# Nanobody variants against an ABM domain-containing protein

A tyrosine lay at the centre of the site, on a β-strand of the target, an ABM domain-containing protein from Alphaproteobacteria. All structures and binding outcomes below were computed, not measured.

Target sequence: MARVTLSGFLICRTLEEADRVSELLRDHIRLTRAEPGCLRFEVLRSHSDPTRFAVSETFRDRTAFEAHQARAATTIWARATKGIPREYEIREETA

Starting nanobody sequence: EVQLVESGGGLVQAGGSLRLFCAASGFTVSSYNMAWLRQAPGKRREWVATIYSDGTTLYADSVKDRFTISRDNAKNTVSLQMNSLKPEDTAIYFCARLHEGFDDPFTIAVDYWGQGTQVTVSS

Backbone model:
Amino acid sequence: MARVTLSGFLICRTLEEADRVSELLRDHIRLTRAEPGCLRFEVLRSHSDPTRFAVSETFRDRTAFEAHQARAATTIWARATKGIPREYEIREETA
Amino acid sequence: EVQLVESGGGLVQAGGSLRLFCAASGFTVSSYNMAWLRQAPGKRREWVATIYSDGTTLYADSVKDRFTISRDNAKNTVSLQMNSLKPEDTAIYFCARLHEGFDDPFTIAVDYWGQGTQVTVSS
Repeated sequence: MARVTLSGFLICRTLEEADRVSELLRDHIRLTRAEPGCLRFEVLRSHSDPTRFAVSETFRDRTAFEAHQARAATTIWARATKGIPREYEIREETA
Repeated sequence: EVQLVESGGGLVQAGGSLRLFCAASGFTVSSYNMAWLRQAPGKRREWVATIYSDGTTLYADSVKDRFTISRDNAKNTVSLQMNSLKPEDTAIYFCARLHEGFDDPFTIAVDYWGQGTQVTVSS
């Protein structure tokens, strides 16, 4: 099974937007970490640039990653963070 | 096996032009959103331009009206025409295939990219 990793940044346009993201993160992280196949999920606000959040995710396989994408898309997190720029890299580690 | 191989980089004087090419194998470029990104020394990798599978294009403000992304479906290539080059455009340029799972023009999620091609703009 090839693990899937996503890493990168959520890049808020203003500090107000970043503050709202921080408020929503607690539930988003909790729900994601409870998903089958989620091995790691971290979203950390940058101290040096507090409009940016470092994102690091690891899922057991492609199916788990896609299940996460499908579930997250239906949440208040997805609606509230729609349009916020994101720069991600997605990698598969194939056996 | 998905592969992206960039070419066409080099040294050019400010105000000049250069055309980059990205040869893709293992998939059909017209079936995916394809992008160019660049990374200057000591800086974060930055998005430059996207050509969507439907043929529409989007550009970073810093390159708008100077750069043109296009593709040649018969050759399975993506190109970046860079005009009016500035020293600030000096970077390694990467061709990328974007991940399909994001329905948002503000998200740049890269599935694959190549090794890059160096562009150096001298004053």

Residues were numbered sequentially along each chain, not by an antibody scheme. The tyrosine, target Tyr88, joined Arg86 and Ile90 in backbone hydrogen bonds with the binder's CDR3 loop, which also reached the target's helical Phe65 and Gln69. Each variant was made from the working design, the best one up to that point.

## CDR3 beside the target helix

F102L replaced binder Phe102, which rested against target Gln69 and Tyr88. The variant's predicted engagement with the target faded. It could not be placed reliably, but leucine may have been a poor substitute for a flat ring against the tyrosine.

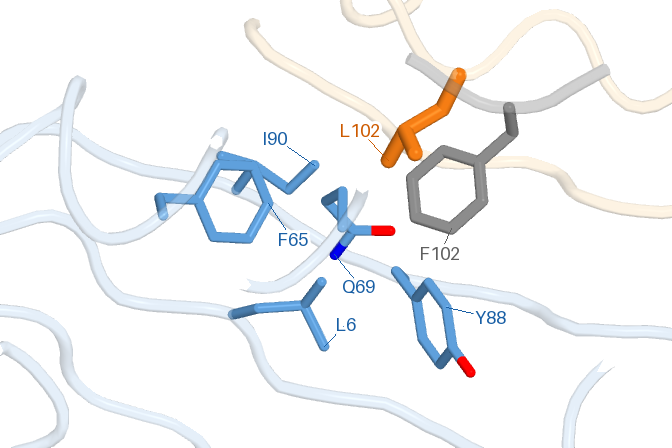
F102L is shown with the old side chain in gray, the new one in orange, and target residues including Gln69 and Tyr88 in blue. Here and below, any dashes link polar atoms that lie close in one sampled model; only those that persist from model to model count as bonds in the text.

F102P exchanged the same ring for proline. This swap greatly impaired predicted binding, and Phe102 stayed. The pose was again uncertain; besides removing aromatic surface, proline may have distorted the loop.

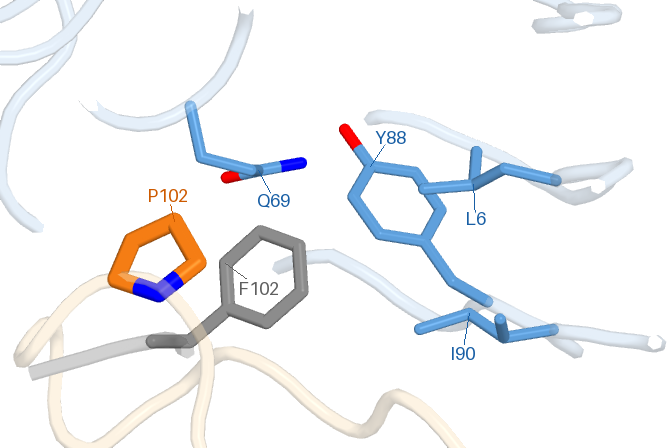
F102P is overlaid on the earlier design's pose, near target Leu6, Gln69, Tyr88 and Ile90.

## Loop positions off the contact surface

L58I altered binder Leu58 in CDR2, which had no consistent target contact. The predictions marked it as probably neutral, and it was not kept. Isoleucine was equally uninvolved, which likely explained the result.

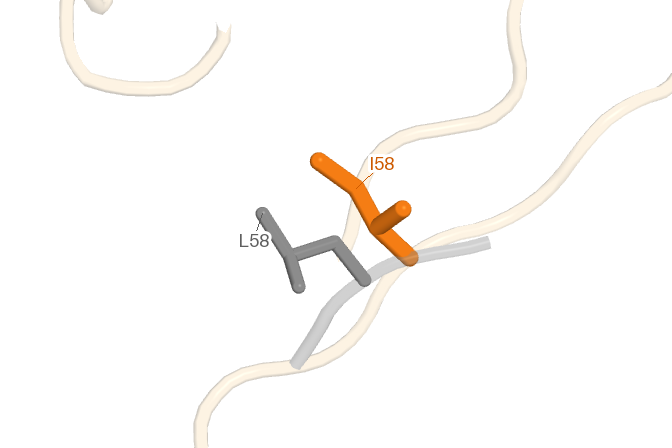
L58I is shown with no target residue near enough to draw.

E100P replaced binder Glu100, a CDR3 residue that also lacked a steady partner. Owing to this swap, the modelled complex strengthened, and the variant became the working design. Pro100 made no lasting contact itself, but binder His99 gained a hydrogen bond to target Glu66. Binder Phe106 moved from target Gly83 to Pro85 and lost its backbone bond to Arg86, while binder Thr107 left Tyr88 and bonded to the Arg86 backbone. Proline may have acted indirectly, stiffening the loop in a favorable shape.

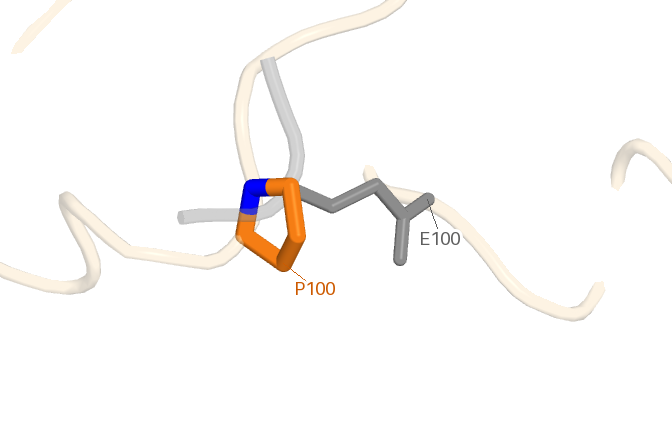
E100P is shown with no target residue within drawing range.

## CDR3 along the target strand and adjoining loop

F102V/V110W was examined next. Binder Phe102 now touched target Leu6, Gln69, Arg86 and Tyr88, and binder Val110 paired with the backbone of Tyr88 and Ile90. Predicted binding was diminished. Val102 only grazed Ile90, whereas Trp110 kept the pairing and lay against target Glu87, Tyr88 and Glu89. Binder His99 lost target Phe65 and Glu66. The missing Phe102 ring was a plausible cause, although the swaps were not separated.

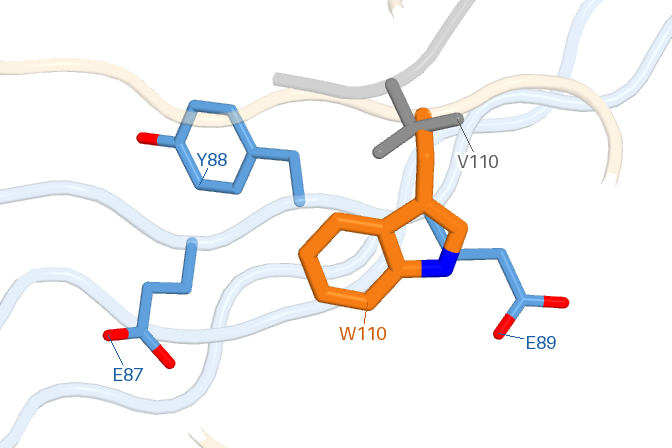
V110W is shown beside target Glu87, Tyr88 and Glu89.

F106I replaced binder Phe106, which leaned on target Pro85. Predicted engagement fell sharply. Ile106 touched both Gly83 and Pro85, so the contacts alone did not explain the drop. A β-branched side chain may have fitted this target loop less well than a flat ring.

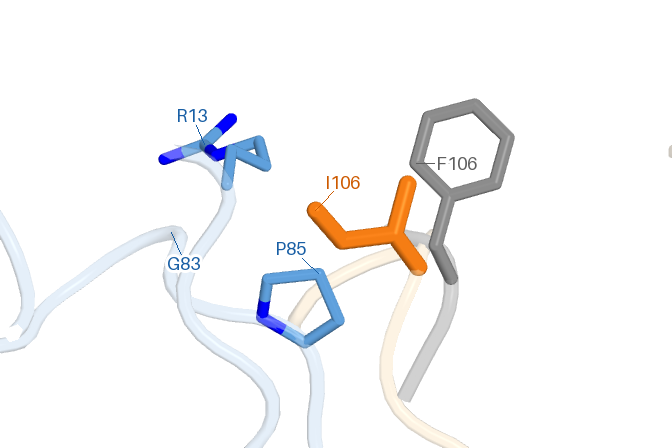
F106I is shown with target Arg13, Gly83 and Pro85.

F102G/I108N changed binder Phe102, seated among target Leu6, Gln69, Arg86 and Tyr88, and binder Ile108, backbone-bonded to Arg86 and Tyr88. The pair severely impaired predicted binding, and no dependable pose emerged. Lost hydrophobic surface and a looser loop could both have contributed.

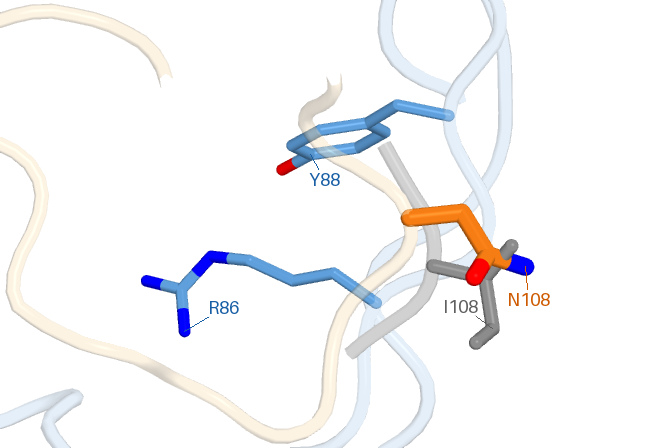
I108N is shown next to target Arg86 and Tyr88.

F106Y/D111S altered binder Phe106, on target Pro85, and binder Asp111, which formed a salt bridge with target Arg62. The result was predicted to be a better binder and became the working design. In a shifted pose, Tyr106 met Gly83 and bonded to the Arg86 backbone, while Ser111 only brushed Ile90. Binder Arg44, Phe102 and Thr107 gained packing against target Arg52, Ile90 and Tyr88, respectively. These gains apparently outweighed losing the salt bridge and the hydrogen bonds from binder His99 and Thr107, but neither swap could be credited alone.

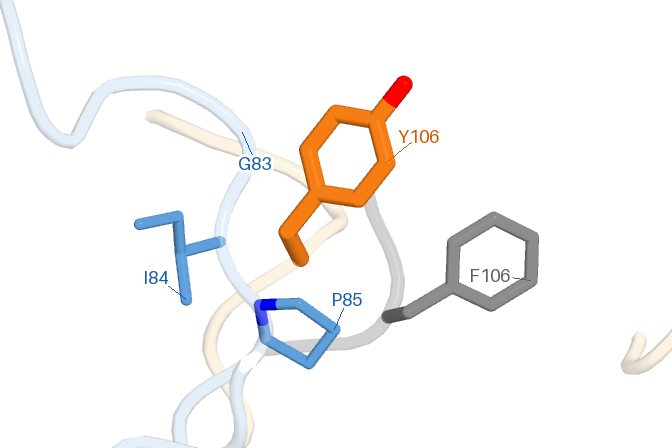
F106Y is shown alongside target Gly83, Ile84 and Pro85.

Y106H replaced the binder's new tyrosine, which contacted target Gly83 and the Arg86 backbone. With this swap, the modelled complex held about as well as before, and tyrosine was retained. His106 made the same contacts, suggesting that a smaller ring sufficed.

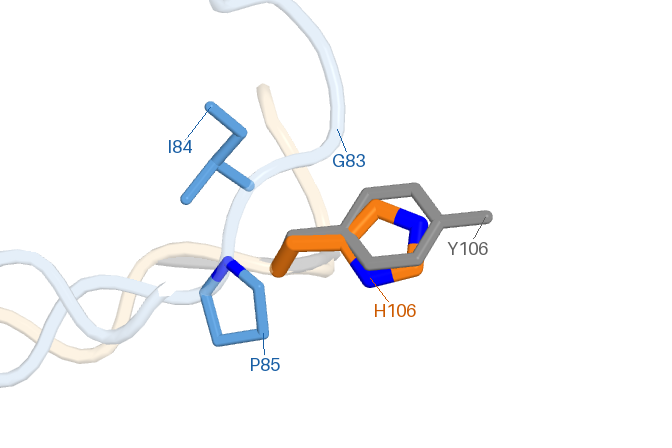
Y106H is shown with target Gly83, Ile84 and Pro85.

I108L/V110T was then examined, at the binder residues paired with the backbone of target Arg86, Tyr88 and Ile90. Predicted binding was reduced. The pairing survived, but binder Ala109 lost contact with Ile90, and binder Trp113 lost a hydrogen bond to target Glu89. Leucine's lower strand preference or threonine's polarity may have been responsible.

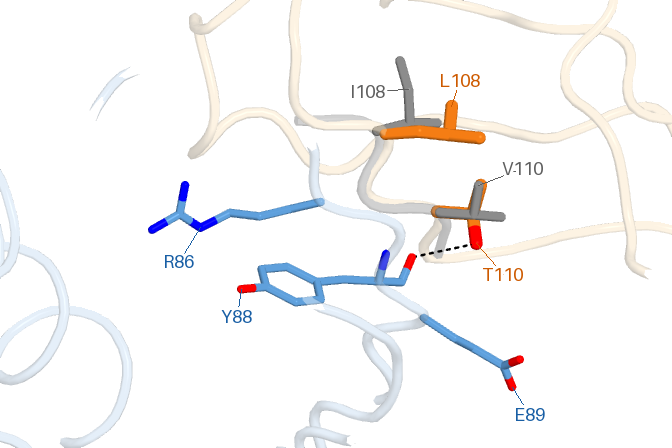
I108L/V110T is shown against target Arg86, Tyr88 and Glu89.

## The patch between helix and strands

H99W enlarged binder His99, which sat against target Phe65 and Ile90. Predicted engagement intensified, and the swap entered the working design. Trp99 kept those partners and also reached target Val4, Arg62 and Glu92. The broader indole probably covered more of this patch, where hydrophobic residues lay beside the nonpolar stems of charged side chains.

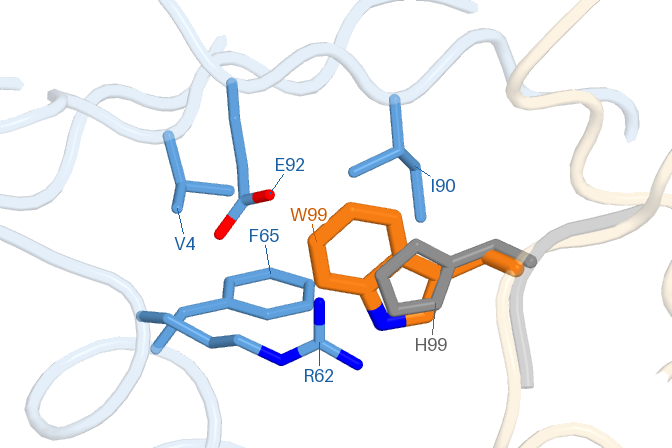
H99W is shown among target Val4, Arg62, Phe65, Ile90 and Glu92.

## Side chains of the paired segment

Y106W/V110E changed binder Tyr106, at target Gly83 and Arg86, and binder Val110, paired with Tyr88 and Ile90. Together the swaps greatly impaired predicted binding. Those contacts persisted, but Glu110 lay near target Glu89, which lost its hydrogen bond from binder Trp113. Repulsion between the carboxylates was a likely cause, though a cost from the bulkier Trp106 could not be excluded.

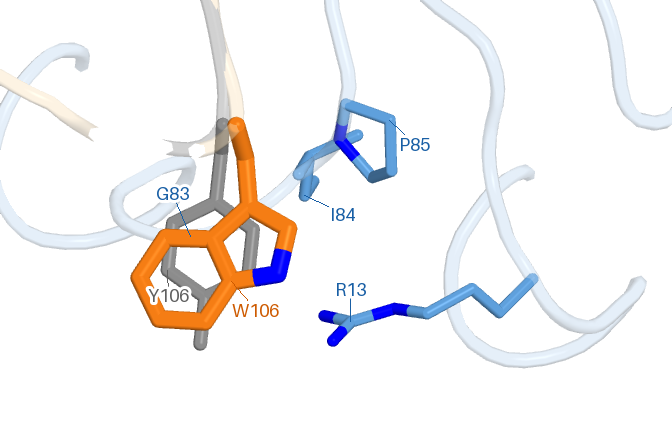
Y106W is shown near target Arg13, Gly83, Ile84 and Pro85.

Y106H recurred, now with Trp99 present and binder Tyr106 still contacting target Gly83 and Arg86. It was again predicted to be a neutral change and was not adopted. Histidine preserved both the packing and the backbone bond, implying that the tyrosine hydroxyl added little.

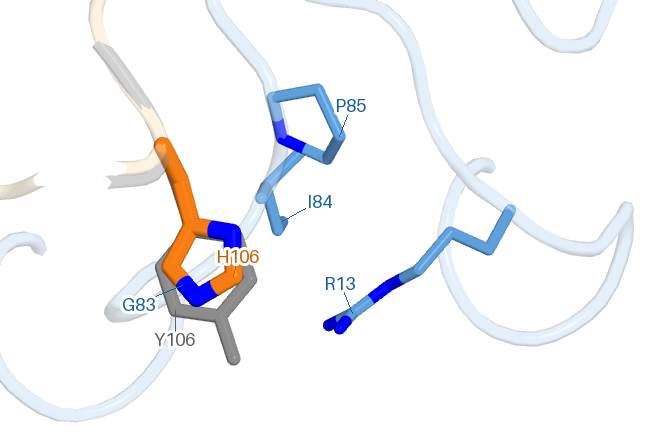
Y106H is shown beside target Arg13, Gly83, Ile84 and Pro85.

T107Q lengthened binder Thr107, which nestled against target Arg86 and Tyr88. Owing to this swap, the modelled complex weakened substantially. Gln107 kept Arg86 but lost Tyr88, and a new hydrogen bond from binder Ser111 to the target Ile90 backbone did not compensate. Short, β-branched threonine probably suited the extended chain better than flexible glutamine.

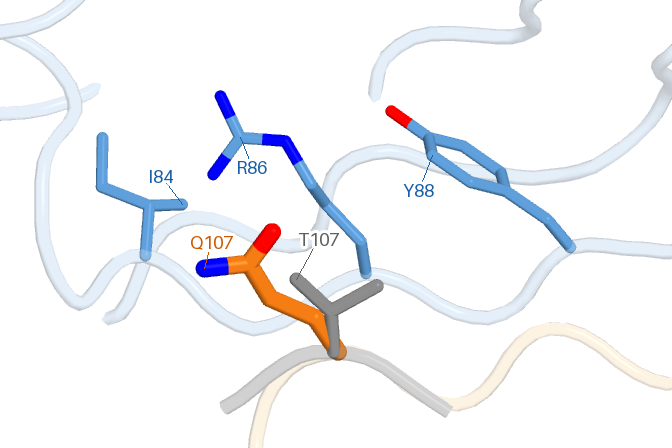
T107Q is shown with target Ile84, Arg86 and Tyr88.

A109W/V110H was examined at binder Ala109, tucked against target Tyr88 and Ile90, and binder Val110, bonded to their backbone. Predicted binding was greatly diminished, and the binder's placement was uncertain. Tryptophan may have overfilled the space around alanine, although histidine's share was unknown.

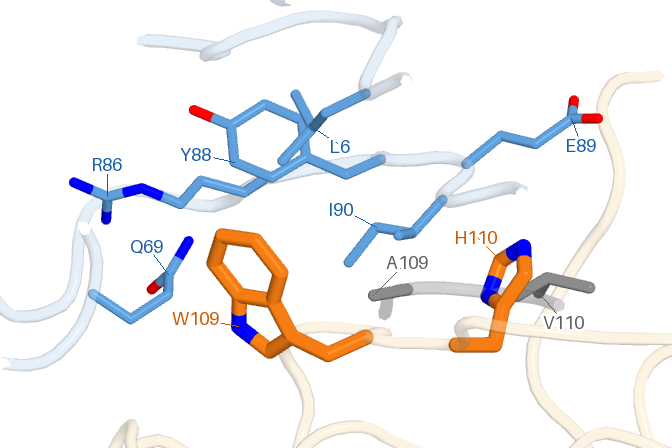
A109W/V110H is shown with target residues including Tyr88, Glu89 and Ile90.

A109L changed only that alanine, beside target Tyr88 and Ile90. The variant's predicted engagement dropped steeply. No trustworthy pose was obtained, but the result suggested that even leucine was too large to let the backbones meet.

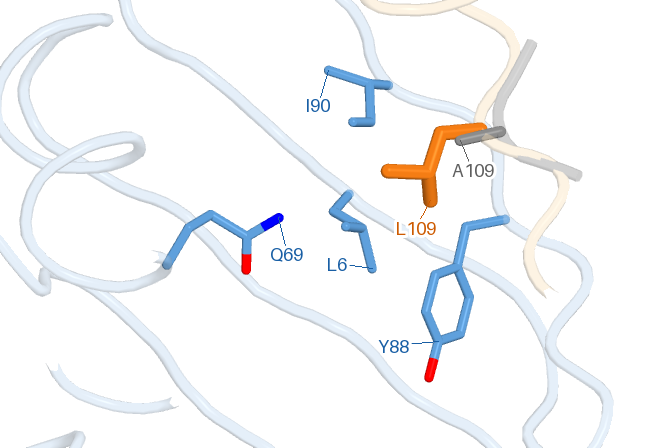
A109L is shown near target Leu6, Gln69, Tyr88 and Ile90.

I108W replaced binder Ile108, the backbone partner of target Arg86 and Tyr88. The swap badly impaired predicted binding. Trp108 kept the pairing and added contact with target Glu87, but binder Thr107 came away from Tyr88. The large ring may have disturbed its neighbor's fit, echoing the contact lost with T107Q.

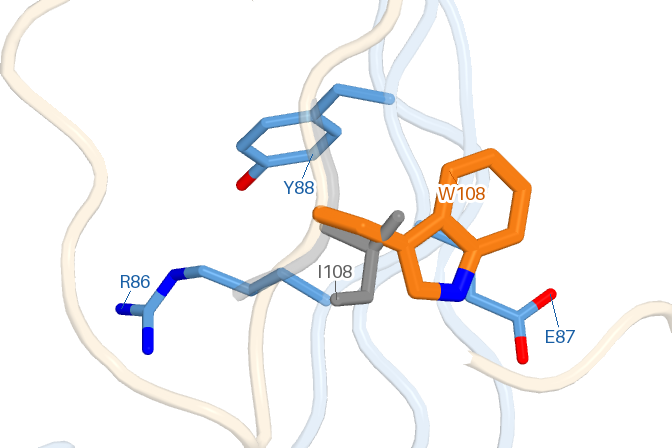
I108W is shown against target Arg86, Glu87 and Tyr88.

## The interface as a whole

The best design carried H99W/E100P/F106Y/D111S. It was predicted to bind far better than the start, with a confidently modelled interface.

Final nanobody sequence: EVQLVESGGGLVQAGGSLRLFCAASGFTVSSYNMAWLRQAPGKRREWVATIYSDGTTLYADSVKDRFTISRDNAKNTVSLQMNSLKPEDTAIYFCARLWPGFDDPYTIAVSYWGQGTQVTVSS

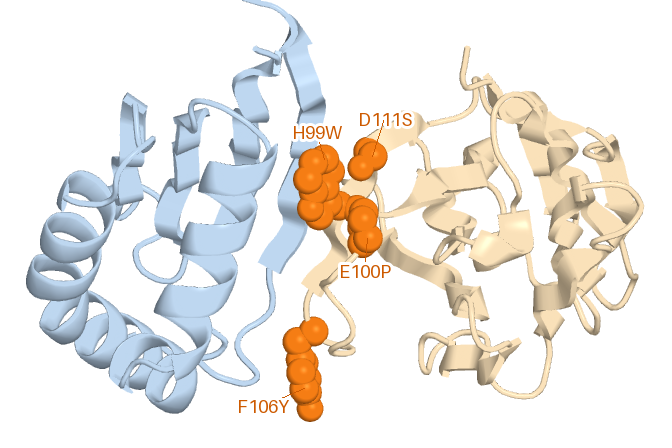
The final complex is shown with the target in pale blue, the binder in pale orange, and side chains that differ from the start as orange spheres.

The predictions favored a CDR3 that paired with the backbone of target Arg86, Tyr88 and Ile90 through binder positions 106, 108 and 110. Those bonds persisted in several poorer variants, so side-chain fit evidently mattered too. Position 106 favored a flat ring, with tyrosine and histidine about equal. The β-branched Thr107, Ile108 and Val110 and the small Ala109 were never bettered, although position 110 was changed only alongside other swaps.

Toward the target helix, the predictions favored aromatic binder residues: tryptophan at 99 against Phe65 and Ile90, and phenylalanine at 102 against Gln69 and Tyr88. Proline at 100 helped without steady contact of its own. The predictions disfavored removing the ring at binder position 102 or 106, enlarging positions 107 to 109 and, less certainly, placing a negative charge at 110 beside target Glu89.